**Lysozyme inhibitor LprI-like N-terminal domain-containing protein (Legionella): antibody Fv design notes**

The target is the lysozyme inhibitor LprI-like N-terminal domain-containing protein from Legionella; the sequence shown may be one domain of it.

Target sequence: MKFYKTYFLVVFFSIATSLHAEKYQYNGNCKFIGNVENFKHCLDEELVLYDRELNDLYKSYFNNKPSKYLRKAETSWIKFKEDDCDYIAAEVNGGSYYDVIYKACLINKTKVRINDLKRSFFFFGWFKNIKK

Starting antibody Fv, heavy chain and light chain, each numbered sequentially from its own first residue: VH: EVQLQQSGVELVRAGSSVKMSCKASGYISTFYYMNWVKQRPGQGLEWIGYNDMYNGNTAYNEKFKGKTTLTVDKSSSTAYMQLRSLTSEDSAVYFCARSYRYPKPGAFDYWGQGTTLTVSS VL: DIQMTQIPSSLSASLGDRVSISCRASQDIYKKLNWYQQKPDGTIKLLIYFASLLQSGVPSRFSGSGSGTDYSLTISNLEQEDIATYFCQQSSSKPTTFGGGTKLEIK

Co-folded model of the target and the binder:
């Protein structure tokens, strides 16, 4: 009984630490140099640029004429990214850092979505080439 | 190509209401906001408000709250602006313009042709 | 509300000239500053967003700069088609607000 409780606490702490470490990884070009406001506004500019890149992919890949399935997927993705980034930012419990974490999260999710669309588009091309 | 096609010229009596439209085509409307902007002759531009084309949510310039109602029809990608209790001060050209979602609202990268409203006494 | 002061209100220049239009915000807007062109026929298009980013399809003779409260639009090698009224806009806080405009004429 005592040995089991001690072992369980160590395992649980290790798992939780790993999960939180991944949430903080910002993979963009803005640098935090002692001023939260400057960093936050740099994130705003970067988010605009990635949001534009994503929109340009929809224009170039789908000629801005998405299927009903793609429209549904993007509607769900917008809701998911905003809700999930609210969740991640809430883990910081606070204040001026909520906006920083929220914006960094939106940037990361937008970059992931850009890659997912590129992969999906490449897959459609591959699949068309192997069908007779 | 991105197009914002606005409804035609409106000549209406003071005290009445008018509803004008802005039909979006050539892009995925759920990625953008639809904004409305007023321009009186010889004057600058005033932001009225927007609809989020994804969920229909609105934001209004406080100056226009109570004067305007902004709505969307998602199935036709059409935004509507209703002006009520019209006076001569409402005579203007009204533009629709889409904006990026970030910041809120972002830059207005495409504009409709404008709808001219003339309010007669 | 953030007040946007745009100068000059009108400007006359020759073809090939380099001109600059100034836009000042009543408080820091963190480069959330956009520039628009309104042609004589009333049509409006975006030139510059986020102070210095060139909109797709806009000629490179247009450029923007600035930070904090002070921003400018520069048009180099002025062409006949640049006859228009130019507006700045801040998108830092609601309501988004516009400058009073600069009417550009070619002598």
């Amino acid at each position: 009984m005592k040995f089991y409780k001690t072992y369980f606490l160590v395992v649980f702490f290790s798992i939780a630490t790993s999960l939180h470490a991944e949430k903080y990884q910002y993979n963009g070009n803005c640098k935090f140099i002692g001023n939260v406001e400057n960093f936050k506004h740099c994130l705003d500019e970067e988010l605009v640029l990635y949001d534009r890149e994503l929109n340009d992919l929809y224009k170039s890949y789908f000629n801005n004429k998405p299927s009903k399935y793609l429209r549904k997927a993007e509607t769900s993705w917008i809701k998911f990214k905003e809700d999930d980034c609210d969740y991640i930012a809430a883990e910081v419990n606070g204040g001026s850092y909520y906006d920083v974490i929220y914006k960094a999260c939106l940037i990361n999710k937008t970059k992931v979505r850009i890659n997912d669309l590129k992969r999906s588009f490449f897959f459609f091309g591959w699949f068309k080439n192997i069908k007779k | 190509e991105v197009q914002l096609q606005q409804s035609g010229v409106e000549l209406v009596r003071a005290g009445s209401s008018v509803k004008m439209s802005c039909k979006a085509s050539g892009y995925i409307s759920t990625f953008y906001y639809m904004n409305w902007v007023k321009q009186r002759p010889g004057q600058g531009l005033e932001w009225i408000g927007y609809n989020d084309m994804y969920n229909g949510n609105t934001a209004y310039n406080e100056k226009f709250k109570g004067k305007t109602t902004l709505t969307v029809d998602k199935s036709s990608s059409t935004a509507y602006m209703q002006l009520r209790s019209l006076t001569s001060e409402d005579s203007a050209v009204y533009f629709c313009a889409r904006s990026y979602r970030y910041p809120k609202p972002g830059a207005f990268d495409y504009w409709g042709q404008g709808t001219t409203l003339t309010v007669s006494s | 509300d953030i007040q946007m002061t745009q100068i000059p209100s009108s400007l006359s220049a020759s073809l090939g000239d380099r001109v600059s239009i100034s836009c000042r915000a009543s408080q820091d807007i963190y480069k959330k500053l956009n520039w628009y062109q309104q042609k004589p026929d009333g049509t409006i298009k975006l030139l510059i967003y986020f102070a210095s980013l060139l909109q797709s399809g806009v000629p490179s003779r247009f450029s923007g700069s600035g930070s904090g409260t002070d921003y400018s639009l520069t048009i180099s090698n002025l062409e006949q088609e640049d006859i228009a009224t130019y507006f700045c806009q801040q998108s830092s806080s609601k309501p988004t607000t516009f400058g009073g405009g600069t009417k550009l004429e070619i002598k």

Every structure, contact and outcome on this page is computed; nothing here has been measured in a lab.

Round 1 makes the heavy-chain mutation Y102L, in CDR-H3. It scores below the baseline, which stays as the starting design. In that design, heavy-chain Y102 packs against the target's L47 and L106 and also hydrogen-bonds to the target's E82. The model with L102 does not settle into a confident pose, so its new contacts cannot be read. A likely reason for the drop is that leucine can still fill a greasy space but has no polar group to offer E82.

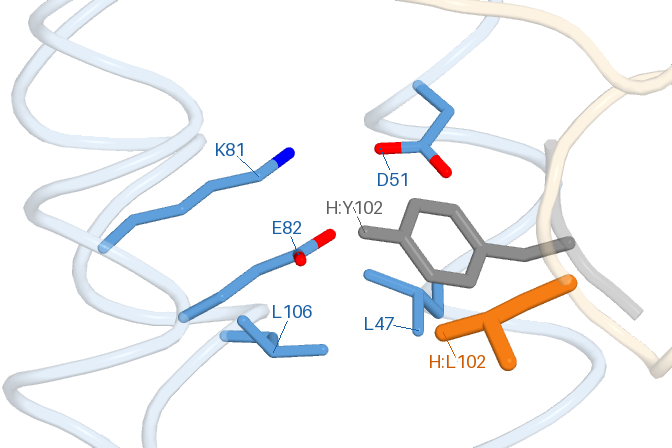
Close-up of heavy-chain Y102L, with the old side chain in gray, the new one in orange and the target's L47, D51, K81, E82 and L106 in blue. These views use one predicted model apiece and draw its polar contacts as dashes; only those that persist from model to model count as bonds in the text.

Round 2 makes the heavy-chain mutation Y54K, in CDR-H2. It scores above the baseline and is carried forward. Before the change, heavy-chain Y54 lies against the target's T75, I78 and K79. Afterwards, heavy-chain K54 forms salt bridges with the target's E82 and D83, while heavy-chain Y32 loses its packing on the target's N55. The gain probably comes from charge: a lysine can pair with two neighboring acids that a neutral tyrosine cannot neutralize.

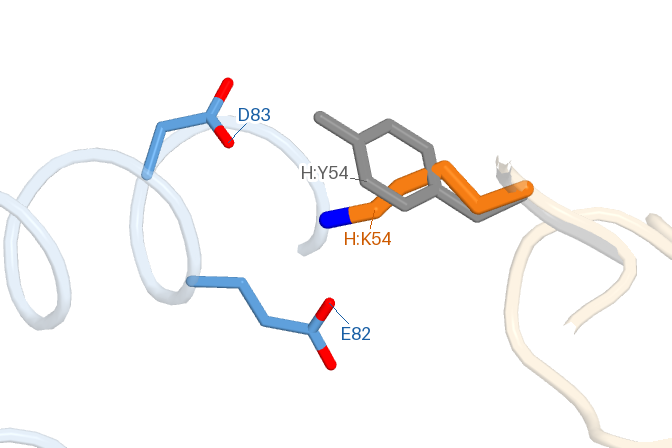
Close-up of heavy-chain Y54K, with the old binder laid onto the new pose and the target's E82 and D83 drawn.

Round 3 makes two mutations, heavy-chain K54Y + light-chain Y30T. The first returns position 54 to its starting residue; the second is in CDR-L1. The pair scores below the baseline, so K54 and Y30 both stay. Heavy-chain Y54 gives up the salt bridges to the target's E82 and D83 and goes back to packing on T75 and K79. Light-chain T30 still touches the target's H41, as Y30 did, but light-chain K32 loses its hydrogen bond to that same histidine. There are gains too: heavy-chain Y32 hydrogen-bonds to the target's N55, and heavy-chain Y102 packs on D51. Losing the lysine's charge fits the result of round 2, but this round cannot say how much of the drop belongs to Y30T.

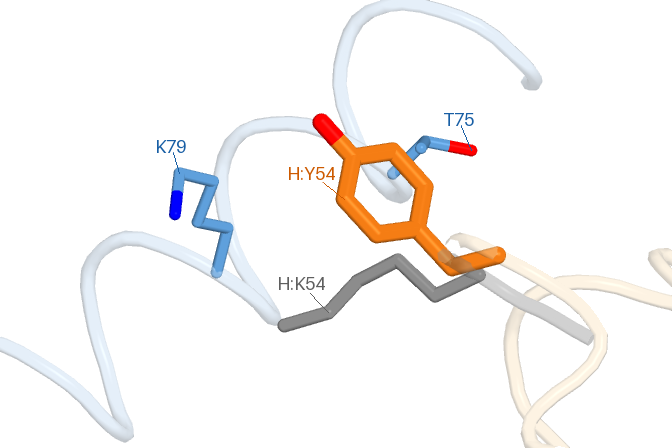
Close-up of heavy-chain K54Y, with the old binder laid onto the new pose and the target's T75 and K79 drawn.

Round 4 makes the heavy-chain mutation T30V, in CDR-H1. It scores level with the baseline, which is unchanged. Heavy-chain T30 has no steady contact with the target, whereas V30 packs on the target's T75. The two side chains are close in size, and one added contact at this spot seems to be worth little in the prediction.

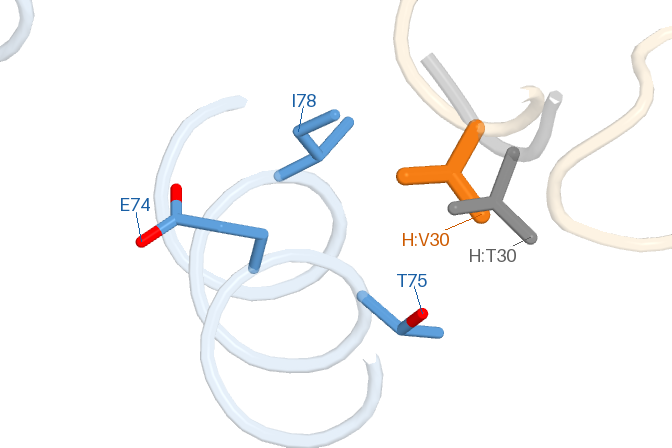
Close-up of heavy-chain T30V, with the old binder laid onto the new pose and the target's E74, T75 and I78 drawn.

Round 5 makes the light-chain mutation K32R, in CDR-L1. It scores below the baseline, and K32 is kept. Light-chain K32 hydrogen-bonds to the target's H41, and both packs on and forms a salt bridge with the target's D44. With arginine the salt bridge and the packing on D44 remain, R32 also packs on H41, and its hydrogen bond now goes to the backbone of H41. On paper that is no poorer a set of contacts, so they do not explain the drop. Arginine is bulkier than lysine, and it may simply fit less well here.

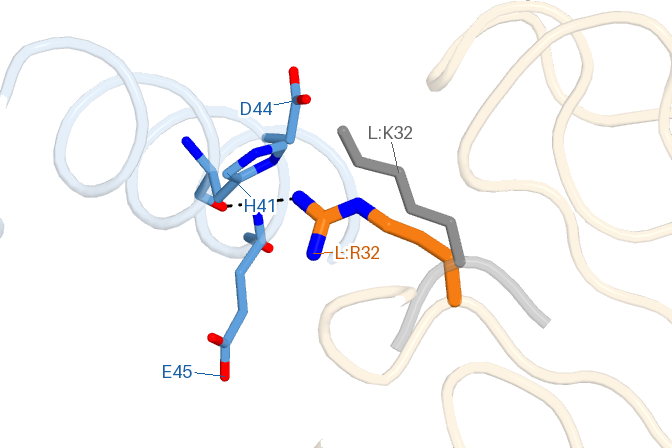
Close-up of light-chain K32R, with the old side chain in gray, the new one in orange and the target's H41, D44 and E45 in blue.

Round 6 makes the light-chain mutation K31R, also in CDR-L1. It scores level with the baseline, which does not change. Light-chain K31 forms a salt bridge with the target's E45; R31 keeps the positive charge but only grazes that glutamate. The prediction therefore does not seem to lean heavily on this one salt bridge.

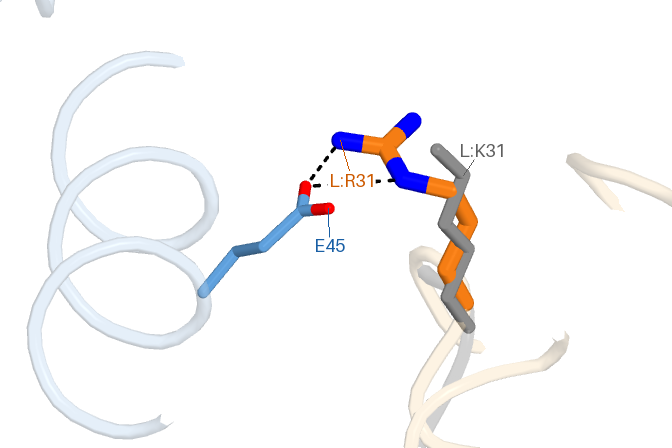
Close-up of light-chain K31R, with the target's E45 drawn in blue.

Round 7 makes the light-chain mutation F50N, in CDR-L2. It scores far below the baseline, and F50 stays. Light-chain F50 packs against the target's V48 and the side of E45. With N50 the model finds no pose it is confident in, so there are no replacement contacts to compare. The likely cause is the loss of a large aromatic surface: asparagine is smaller and polar, and a poor partner for a valine.

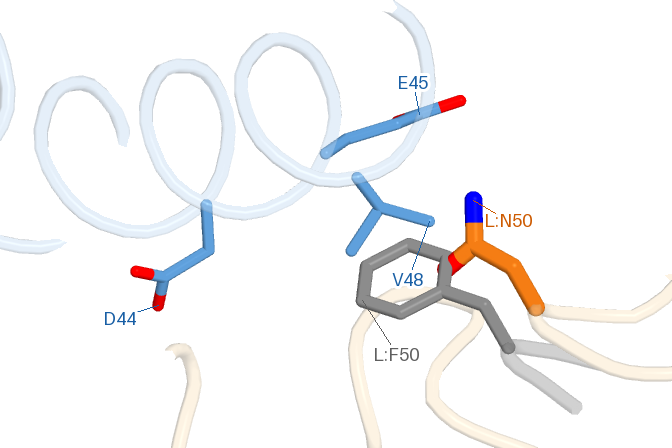
Close-up of light-chain F50N, with the old side chain in gray, the new one in orange and the target's D44, E45 and V48 in blue.

Round 8 makes two mutations, heavy-chain S29F + P103M, one in CDR-H1 and the other in CDR-H3. Together they score above the baseline, and both are carried forward. The contacts say little about why. Heavy-chain position 29 has no steady contact with the target either before or after. At position 103, the proline skims the target's V48, and the methionine skims D44 instead. Both new side chains are larger and more hydrophobic, but the gain cannot be assigned to either one.

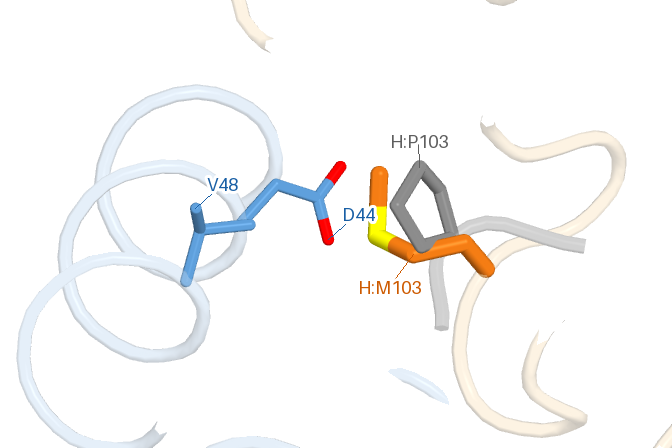
Close-up of heavy-chain P103M, with the old side chain in gray, the new one in orange and the target's D44 and V48 in blue.

Round 9 makes two mutations, heavy-chain Y102G + light-chain L54Y, in CDR-H3 and CDR-L2. The pair scores level with the baseline, so neither is adopted. Heavy-chain Y102 packs on the target's L47 and L106; G102, with no side chain to speak of, only brushes L47, E82 and L106. Light-chain L54 makes a hydrogen bond from its backbone to the target's R52, and with Y54 only a faint contact with R52 is left. Meanwhile, the neighboring heavy-chain M103 begins to pack on the target's L47 and D51. That may make up for part of what is lost, though with two mutations at once the separate effects stay hidden.

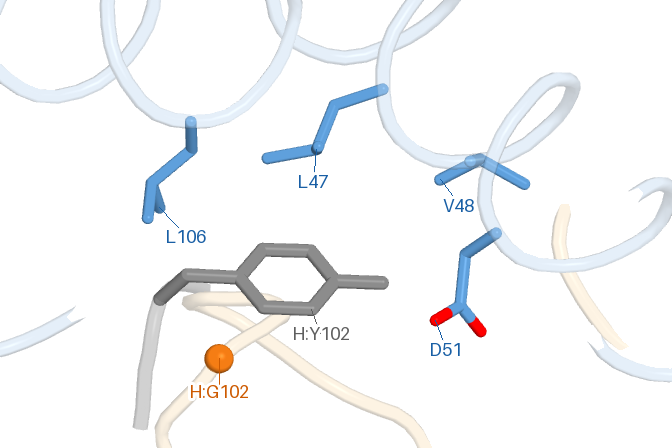
Close-up of heavy-chain Y102G, with the old side chain in gray, the new one in orange and the target's L47, V48, D51 and L106 in blue.

Round 10 makes the light-chain mutation Q55E, in CDR-L2. It scores level with the baseline, which is kept. In the current model neither Q55 nor E55 has a steady contact with the target, so it is no surprise that adding a negative charge here goes almost unnoticed.

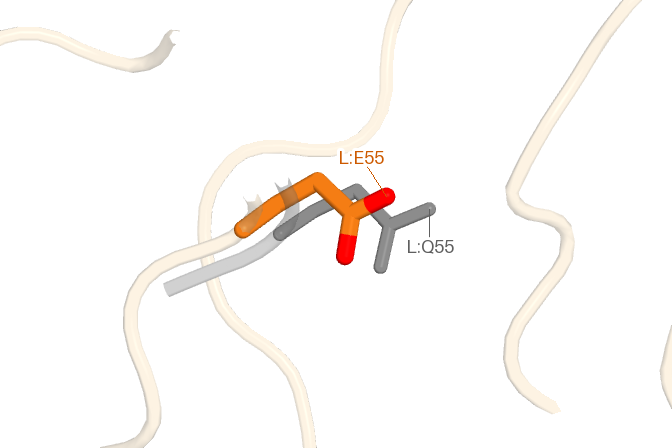
Close-up of light-chain Q55E, with the old side chain in gray and the new one in orange, and no target residue close enough to be drawn.

Round 11 makes the light-chain mutation K32L, in CDR-L1. It scores far below the baseline, and K32 stays once more. The lysine's contacts are those seen in round 5: a hydrogen bond to the target's H41, and packing and a salt bridge with D44. With L32 there is no confident pose from which to read contacts. Leucine is uncharged and cannot form a salt bridge, which probably leaves the target's D44 without its partner.

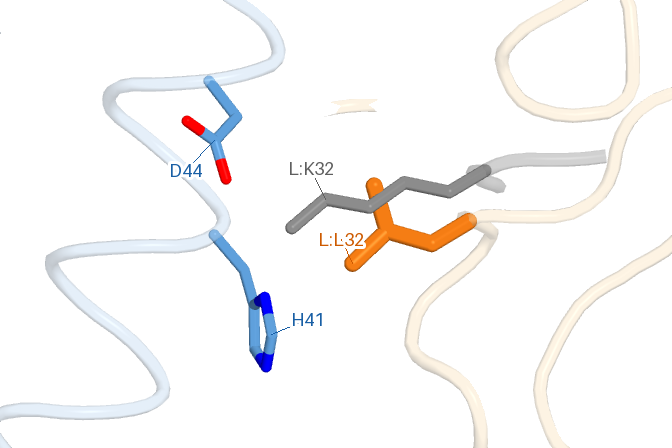
Close-up of light-chain K32L, with the old side chain in gray, the new one in orange and the target's H41 and D44 in blue.

Round 12 makes the heavy-chain mutation Y100K, in CDR-H3. It scores above the baseline and is carried forward. Heavy-chain Y100 has no steady contact with the target, while K100 forms a salt bridge with the target's D51. The simplest reading is that a positive charge gives this position a partner that the tyrosine lacked.

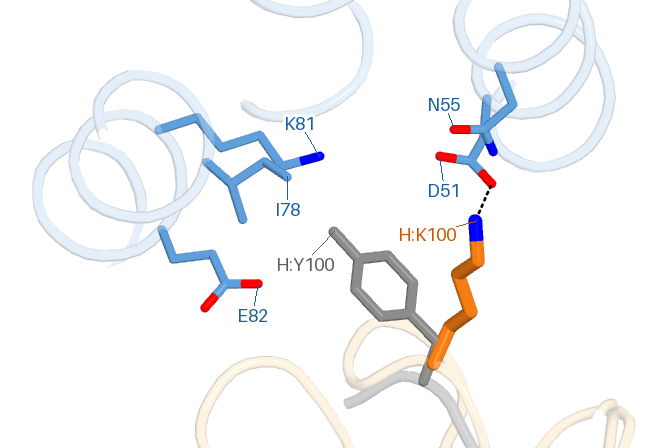
Close-up of heavy-chain Y100K, with the old side chain in gray, the new one in orange and the target's D51, N55, I78, K81 and E82 in blue.

Round 13 makes the light-chain mutation S56A, in CDR-L2. It scores level with the baseline, and S56 is retained. The serine hydrogen-bonds to the target's K59; alanine has no hydroxyl, and the contact disappears. That single hydrogen bond appears to add little to the predicted binding.

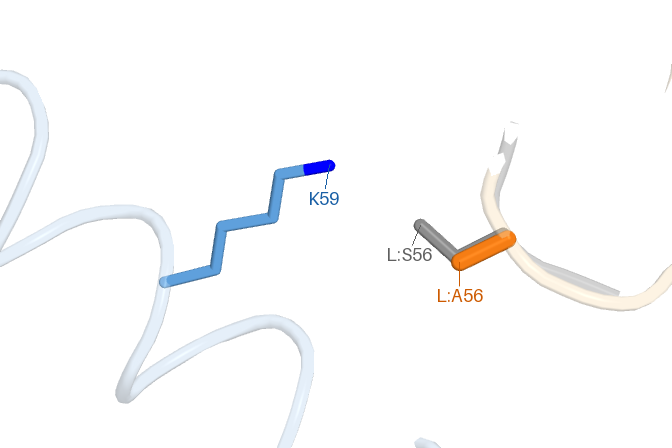
Close-up of light-chain S56A, with the old side chain in gray, the new one in orange and the target's K59 in blue.

Round 14 makes the light-chain mutation L53S, in CDR-L2. It scores below the baseline, so L53 remains. The leucine packs on the target's L49 and R52, and the serine hardly reaches either. Two contacts elsewhere go as well: heavy-chain F31 no longer packs on the target's K79, and light-chain Y49 loses its hydrogen bond to R52. Serine is smaller and more polar than leucine, which probably explains the lost packing on L49.

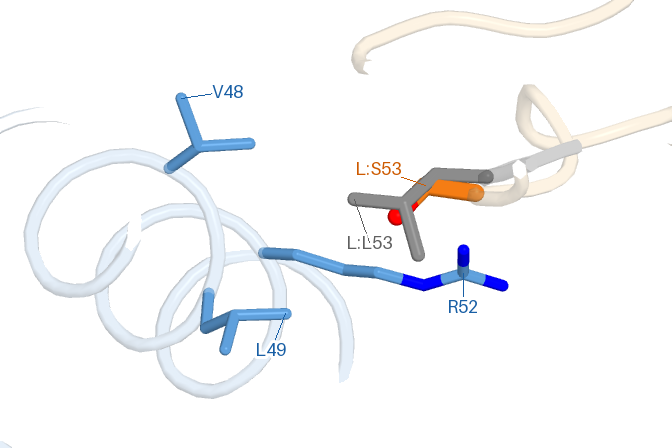
Close-up of light-chain L53S, with the old side chain in gray, the new one in orange and the target's V48, L49 and R52 in blue.

Round 15 makes the light-chain mutation Y30S, in CDR-L1. It scores below the baseline, and Y30 is kept. Both tyrosine and serine are modelled as packing on the target's H41, so the list of contacts alone does not account for the drop. Serine is much smaller and has no aromatic ring, so it probably covers less of the histidine.

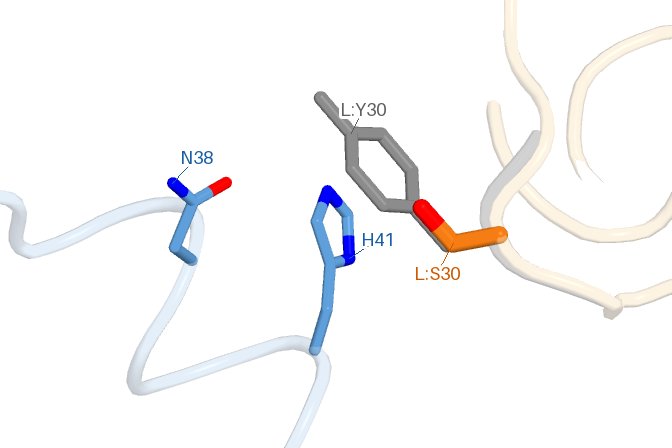
Close-up of light-chain Y30S, with the old side chain in gray, the new one in orange and the target's N38 and H41 in blue.

The best design overall is the baseline left standing after round 15: the starting Fv with heavy-chain S29F + Y54K + Y100K + P103M and an unchanged light chain. It scores far above the starting design, though its predicted interface is only moderately confident.

Final design, heavy chain and light chain: VH: EVQLQQSGVELVRAGSSVKMSCKASGYIFTFYYMNWVKQRPGQGLEWIGYNDMKNGNTAYNEKFKGKTTLTVDKSSSTAYMQLRSLTSEDSAVYFCARSKRYMKPGAFDYWGQGTTLTVSS VL: DIQMTQIPSSLSASLGDRVSISCRASQDIYKKLNWYQQKPDGTIKLLIYFASLLQSGVPSRFSGSGSGTDYSLTISNLEQEDIATYFCQQSSSKPTTFGGGTKLEIK

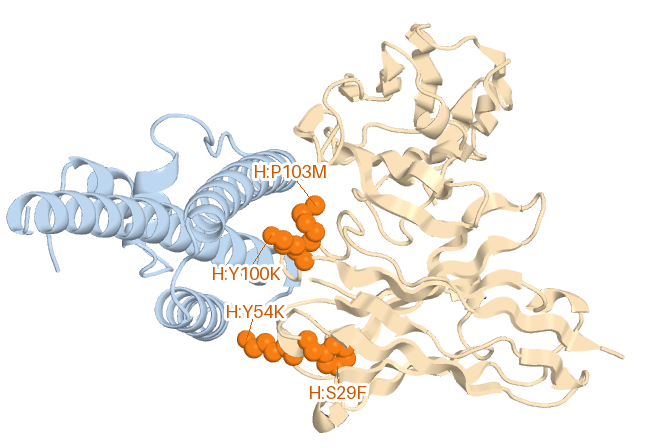
The whole final complex, with the target in pale blue, the binder in pale orange and the side chains that differ from the start shown as orange spheres.

What the predictions favor for this target is well-placed lysines facing its acidic residues, next to a compact hydrophobic and aromatic light-chain surface. On the heavy chain, lysine is preferred to tyrosine at position 54, near the target's E82 and D83, and at position 100, near D51. Charge alone is not enough, however. Light-chain position 32, beside H41 and D44, favors lysine in particular: arginine scores lower despite similar contacts, and leucine much lower.

The light chain also wants bulk in three places: phenylalanine at position 50 against V48 and E45, leucine at 53 against L49 and R52, and tyrosine at 30 over H41. Small polar replacements are the thing to avoid there. The evidence is clearest for F50N, L53S and Y30S, each tried alone; Y30T was tried only alongside K54Y.

Some positions look forgiving. Heavy-chain T30V and light-chain K31R, Q55E and S56A all leave the prediction about level, even where a contact is gained or lost, so a listed contact is not proof of importance. Heavy-chain Y102 is less settled: leucine scores lower in the starting design, yet glycine holds level later, when M103 is present and L54Y comes with it. The benefit of S29F + P103M belongs to the pair until each is tried alone. Heavy-chain R101 and K104, modelled in salt bridges with the target's E82 and D99, were never varied, so their importance remains an open question.